Q: The target is a DnaJ C-terminal domain-containing protein from a flowering plant: MAAPIERNLPCSLEDLYKGTTKKMKISREVTDATGRPSTTEEILTIDIKSGWKKGTKITFPEKGNEQRGIIPSDLVFIIDEKPHSVFKRDGNDLVVTQKISLVEALTGYTAQITTLDGRNLTVPINSIISPSYEEVIKGEGMPIPKEPSRKGNLRVKFNIKFPSKLTSEQKAGIKRYLT

The starting binder is a nanobody, numbered sequentially along its chain: QVQLVESGGGLVQAGGSLRLSCAASGRDFVIEIMGWFRQAPGKEREIVGAINWGSGSTYYADSVRGRVTISRDYAQNTVYLQMNSLKPEDTAVYYCAAIGISINVSPFSESNYSYWGQGTQVTVSS

A model of the two together, with the target as the first chain:
């Protein structure tokens, strides 16, 4: 009995958010009745459910290698998460980092965040944003597996960009107002 | 429902260089192998080379070894064929092709490729 054939199935966060159908056309070399090699094709389908996580396994029994006189091995697809340009996934939560200026951190900032389903979130932040501050938006994370009406949270982190230089006048002003 | 679209073909003088692109699209497709093929007038289609998306491993036909490089942009689902030191015999229609999931099949055999682009013309003048 041959070991299972495992393949990673990379999925976007958008796919894992909405759920989707993935079709795989499997090309497999087999030996025909005369002992000559030939190629077969087969379409396998995976219905990805919303909220599925990296490491979820989908097994197609006896769909792996085919050898004469031997039960074919299983073909196993393992969900993997593609890097996303905006979000990082942390369990059921999504994490986004906003680059802001020091002035914005001190005087106010309104974040504009496009969700995985294409909505725009406007998030005003009126408190002082320290380097460790996180703004939490409940229910704007990933769907929870088997409970898709519930979602984790969106956590907004901040990367504060400091000016590279200041004039003497600017330094004096900062000293006057912040001491 | 995979669609492959080649671009970057055109007229180039002998000794020149050209980069072809192949963008792959399809809402629910999975592709493991991308290949480049070419067909010169009056000749059979032949492999130029191939790349495995996951590993980045490349394969090249002997006739072009050392003159071409295949690379990929995984994030944009695009594969490239960089051709250098072009010769008039490189004049052909160049095709992008793909294999979905490969279990013990050769990337050199065009019969293993399930998806094909429409092709882009490359003409090398002397």
């Amino acid at each position: 009995m041959a070991a299972p054939i495992e393949r990673n199935l990379p999925c976007s966060l958008e796919d894992l958010y909405k759920g989707t159908t993935k079709k795989m056309k499997i090309s497999r070399e087999v030996t025909d009745a005369t002992g000559r090699p030939s190629t077969t094709e087969e379409i396998l389908t995976i219905d990805i459910k919303s909220g599925w996580k990296k490491g979820t396994k989908i097994t197609f029994p006896e769909k792996g290698n085919e050898q004469r006189g031997i039960i074919p091995s299983d073909l196993v697809f393992i969900i993997d998460e593609k890097p996303h340009s905006v979000f990082k996934r942390d369990g059921n939560d999504l994490v986004v980092t906003q680059k802001i200026s020091l002035v914005e951190a001190l005087t106010g900032y309104t974040a504009q965040i496009t969700t995985l389903d294409g909505r725009n979130l406007t998030v005003p932040i009126n408190s002082i944003i320290s380097p460790s501050y996180e703004e939490v938006i409940k229910g704007e994370g990933m769907p929870i597996p088997k409970e898709p009406s519930r979602k984790g949270n969106l956590r907004v982190k901040f990367n504060i960009k400091f000016p590279s230089k200041l004039t003497s006048e600017q330094k004096a002003g900062i000293k006057r107002y912040l001491t | 429902q995979v669609q492959l679209v080649e671009s970057g073909g055109g007229l180039v003088q002998a000794g020149g260089s050209l980069r072809l692109s192949c963008a792959a699209s399809g809402r629910d497709f999975v592709i493991e192998i991308m290949g480049w093929f070419r067909q010169a007038p009056g000749k059979e289609r032949e492999i130029v080379g191939a790349i495995n998306w996951g590993s980045g491993s490349t394969y090249y036909a002997d006739s072009v070894r050392g003159r071409v490089t295949i690379s990929r942009d995984y994030a944009q689902n695009t594969v490239y064929l960089q051709m250098n030191s072009l010769k008039p015999e490189d004049t052909a229609v160049y095709y992008c092709a793909a294999i979905g999931i490969s279990i013990n099949v050769s990337p050199f055999s065009e019969s293993n490729y399930s998806y094909w682009g429409q092709g882009t013309q490359v003409t090398v003048s002397s």

Where do they meet?

A: Mostly on the target's strands, around K23 to E29 and neighbouring R7. The binder's CDR3 pairs backbone to backbone with K25, S27 and E29, with CDR1 alongside. All structures and outcomes here are model predictions, untested by experiment.

Q: The first trial makes R27N, I99V and I103S in the binder. R27 and I99 only graze the target, while CDR3's I103 packs against its I26, R28, N65 and L75. Is the variant tighter or looser?

A: Far looser, as predicted, with no reliable pose. Serine probably cannot replace isoleucine's nonpolar bulk, though the substitutions aren't separated.

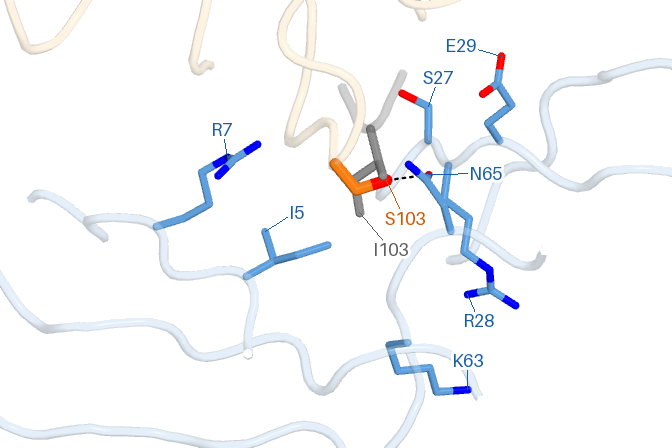
I103S near the target's R7, R28 and N65, with the old side chain gray, the new one orange and target residues blue. Throughout, dashed lines are the polar contacts of just the one model drawn; the description keeps to bonds found in a majority of the models.

Q: Next come I103L, S114N and Y115L. The latter two CDR3 residues lie against the target's K25, and S114 hydrogen-bonds to its E41. Does this mature affinity?

A: No, predicted affinity stays about flat, so the starting design remains the current lead. L103 keeps most of the packing, suggesting leucine suits this site. Its backbone bond to the target's E29 goes, as do the E41 bond and position 115's contact, but new framework contacts with the target's K82 and P83 may compensate.

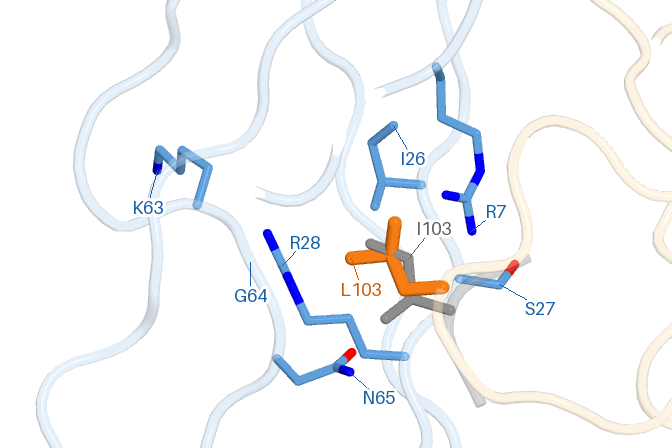
I103L beside the target's I26, R28 and G64.

Q: In CDR3, S102 bonds through its backbone to the target's R7, and S109 has no lasting contact. Are S102A and S109R bad news for binding?

A: No, predicted binding improves, and this becomes the current lead. A102 keeps the backbone bond, which needs no hydroxyl, and R109 forms a salt bridge with the target's E29. That pairing may help, but CDR1's contacts also rearrange, so the credit is uncertain.

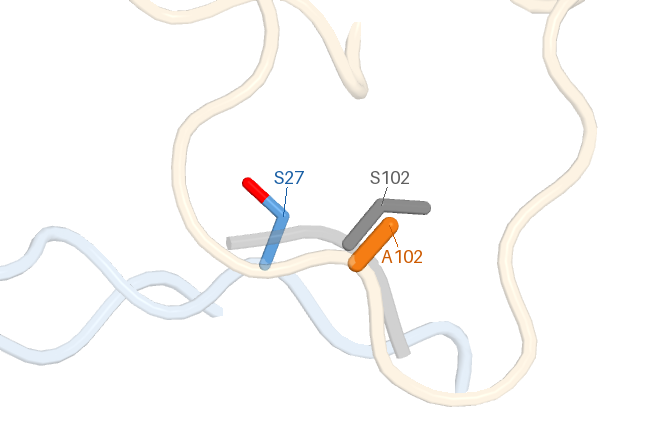
S102A near the target's S27.

Q: CDR1's D28 now salt-bridges the target's K22 and touches T20 and T21, while CDR3's G100 brushes the target's K25. True or false: D28E with G100N weakens binding.

A: False; predicted binding barely shifts, and neither is kept. E28 retains only packing on K22, while N100 hydrogen-bonds to K25's backbone. Loss and gain may cancel.

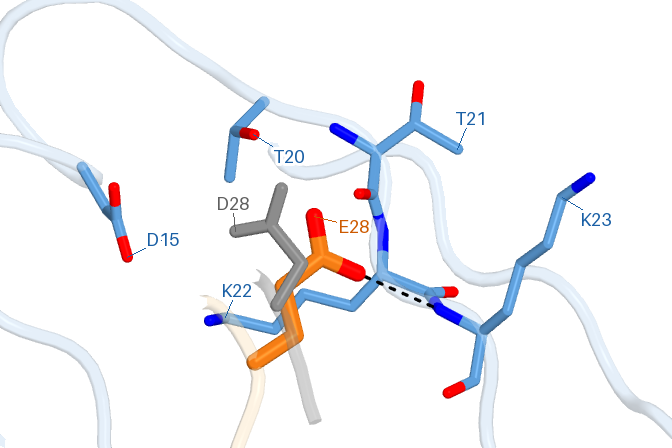
D28E near the target's D15, T20 and K22.

Q: What about G100W, A102I and I103Y, where the old residues respectively brush the target's K25, bond to R7 and pack on I5, R28 and N65? Tighter or looser?

A: Much looser in the prediction, with no convincing placement. Three larger side chains may crowd the paired strands.

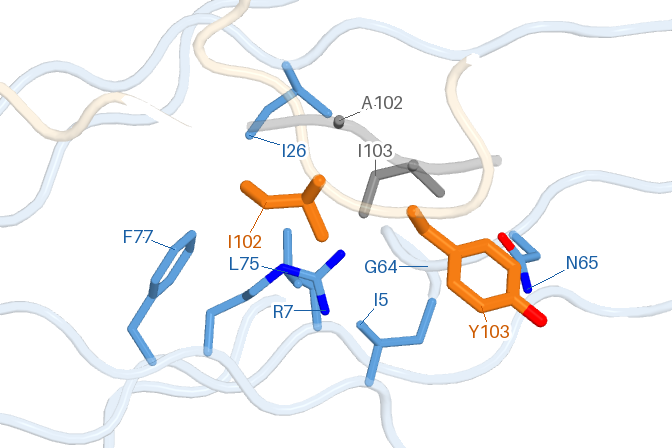
I103Y and A102I, laid onto the earlier design's pose, near the target's R7, I26 and L75.

Q: Now I99M, V105I and S114D, all in CDR3. I99 skims the target's S27, V105 packs on S27 to E29, and S114 contacts K25 and E41. Does affinity mature?

A: Yes, it is predicted to, and all three enter the current lead. D114 salt-bridges the target's K25, plausibly outweighing repulsion from nearby E41. I105 keeps the same partners, M99 has no stable contact, and CDR1 shifts again. No substitution can be credited alone.

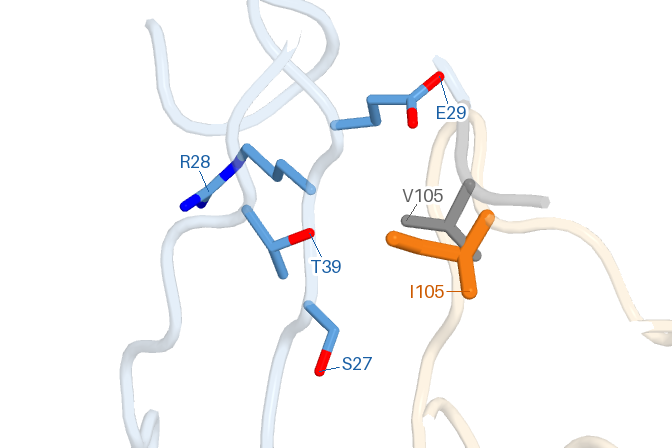
V105I against the target's S27, R28 and E29.

Q: I103G and D114N alter the residue nestled among the target's I26, R28 and L75 and the one paired with its K25. Is that bad news?

A: Yes, predicted binding is far worse, and no dependable pose emerges. Glycine removes the packing side chain and asparagine the charge. Since N114 was tolerated earlier, glycine is the likelier cause.

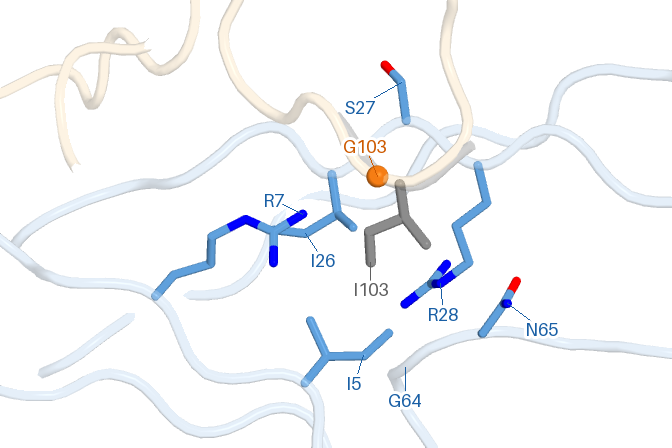
I103G, laid onto the earlier design's pose, near the target's I26, R28 and N65.

Q: CDR3's S111 makes no persistent contact. True or false: S111K weakens binding.

A: False; computed binding is about the same, and the current lead stands. The lysine finds no partner either.

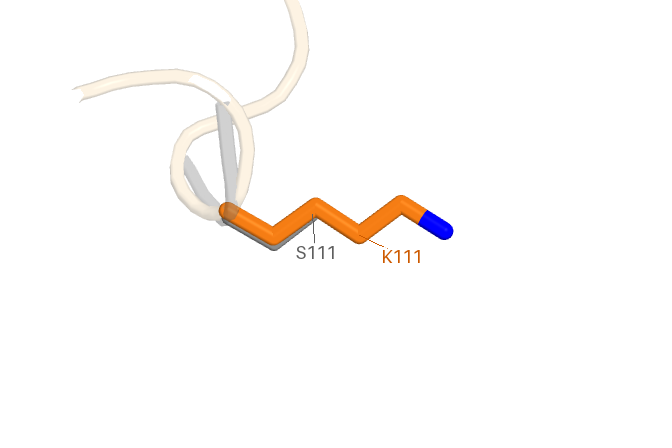
S111K, with no target residue close enough to draw.

Q: Take I101W, A102T and I103N. I101 packs on the target's M24, I26 and F77, A102 bonds to R7, and I103 occupies the adjoining site. Tighter or looser?

A: Predicted to be far looser, without a credible pose. Tryptophan may be too bulky for that hydrophobic patch, and asparagine too polar beside the target's I26 and L75.

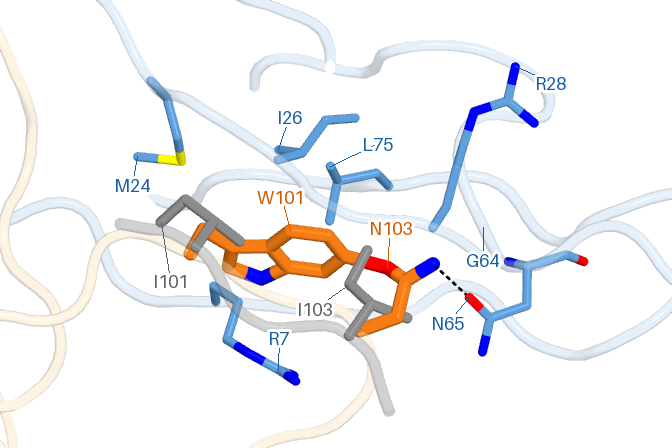
I103N and I101W near the target's M24, I26 and L75.

Q: CDR1's F29 rests on the target's K23 and I43, and I103 still sits by I26 and L75. Do F29Q and I103T mature affinity?

A: No, predicted affinity erodes sharply, and the pose becomes uncertain. Both put polar groups where nonpolar ones packed, so either could be responsible.

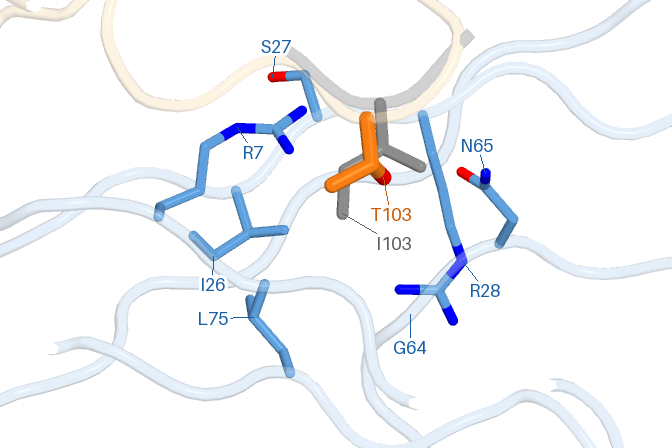
I103T near the target's I26, R28 and L75.

Q: CDR1's E32 packs against the target's R7 and forms a salt bridge with it. Is E32I bad news?

A: Yes, very bad for predicted binding; no trustworthy pose remains. Isoleucine cannot pair with arginine's charge, and this lone substitution suggests the bridge is an anchor.

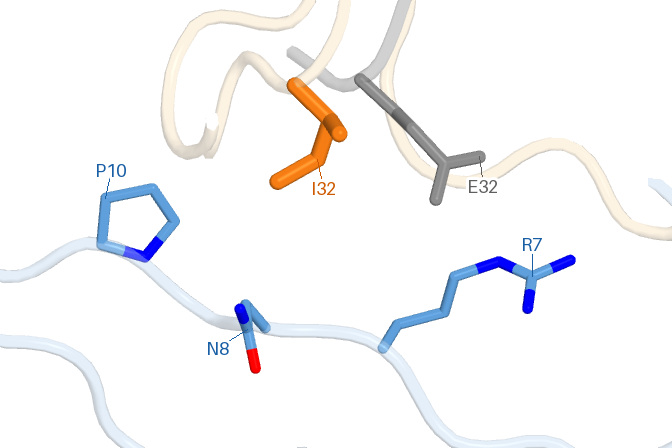
E32I near the target's R7, N8 and P10.

Q: I101M and I103T change both isoleucines flanking the target's I26. True or false: binding weakens.

A: True, greatly, in the prediction, which settles on no pose. Methionine stays hydrophobic, so suspicion falls on the threonine shared with an earlier large loss, though M101 isn't cleared.

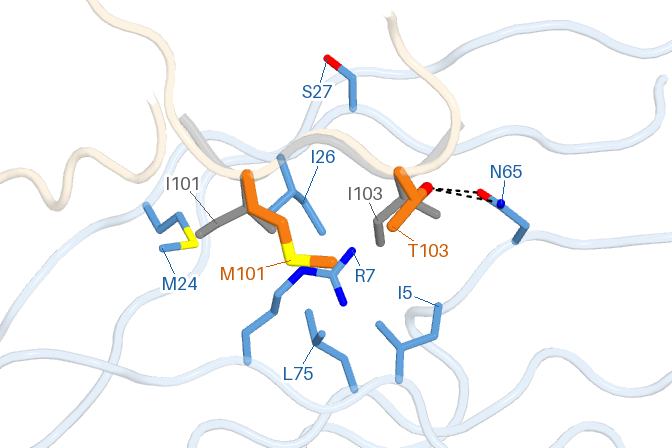
I103T and I101M near the target's M24, I26 and L75.

Q: Besides packing, I101 makes backbone hydrogen bonds with the target's K25 and S27. Is I101P tighter or looser?

A: Looser, as modelled. Proline still touches the target's M24, I26 and F77, but the K25 bond disappears. Proline has no backbone NH to donate, which likely explains the loss.

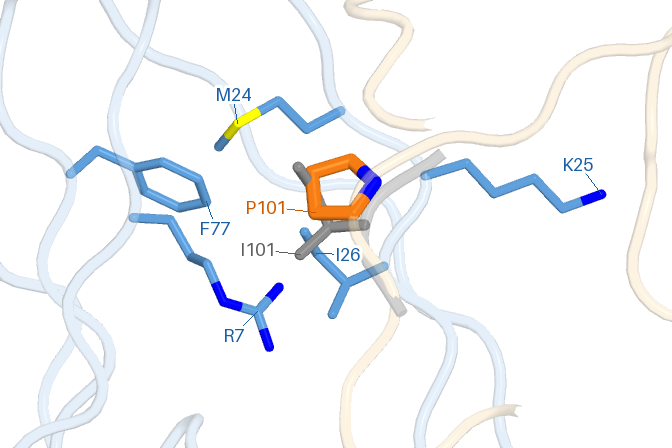
I101P beside the target's M24, K25 and F77.

Q: CDR2's W53 has no regular contact with the target. Does W53V mature affinity?

A: Yes, predicted affinity rises, making this the current lead. Valine makes no regular contact either, so contacts don't explain the gain.

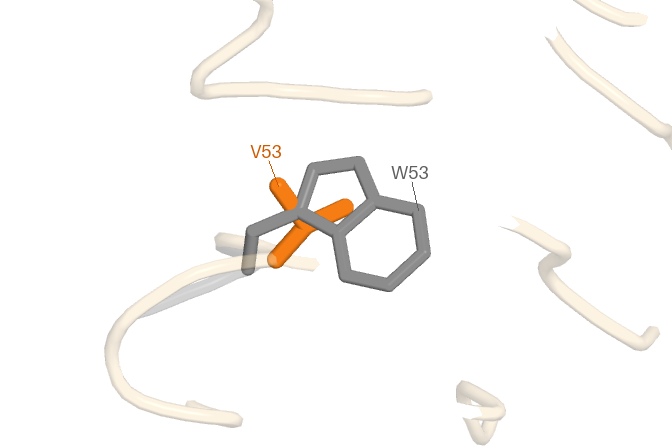
W53V, with no target residue within drawing range.

Q: CDR2's S55 and S57 also lack steady contacts. Are S55T and S57K bad news?

A: Neither good nor bad for predicted binding, and they aren't kept. Both positions stay unengaged, which probably explains it.

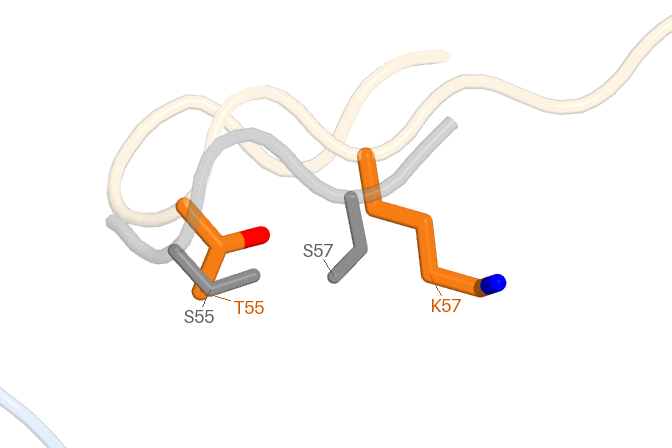
S55T and S57K, with no target residue near enough to show.

Q: Which design is best overall?

A: The one carrying W53V, I99M, S102A, V105I, S109R and S114D: QVQLVESGGGLVQAGGSLRLSCAASGRDFVIEIMGWFRQAPGKEREIVGAINVGSGSTYYADSVRGRVTISRDYAQNTVYLQMNSLKPEDTAVYYCAAMGIAINISPFRESNYDYWGQGTQVTVSS

It is predicted to bind far better than the start, with moderate confidence in its interface. Its R109 no longer shows the salt bridge to the target's E29.

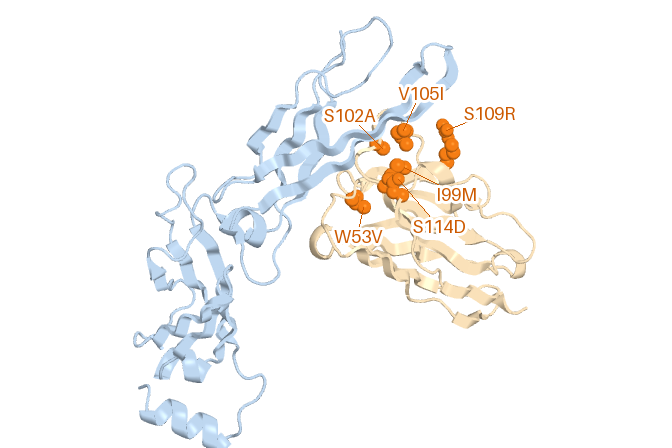
The final complex, with the target pale blue, the binder pale orange and side chains that differ from the start as orange spheres.

Q: What does this target want from a binder?

A: The predictions favor a CDR3 backbone paired with the target's K25, S27 and E29. Binder position 101 suits isoleucine, covering the target's M24, I26 and F77 while keeping its NH free to bond. Position 103 suits isoleucine or leucine: every variant with a small, polar or aromatic residue there fares far worse, though always alongside other substitutions.

They also favor glutamate at binder position 32, facing the target's R7. With less certainty, they support a small residue at 102, nonpolar packing at 29 and 105, and aspartate at 114 beside the target's K25. Avoid proline at 101, losing the charge at 32, and piling bulky side chains onto the paired strand.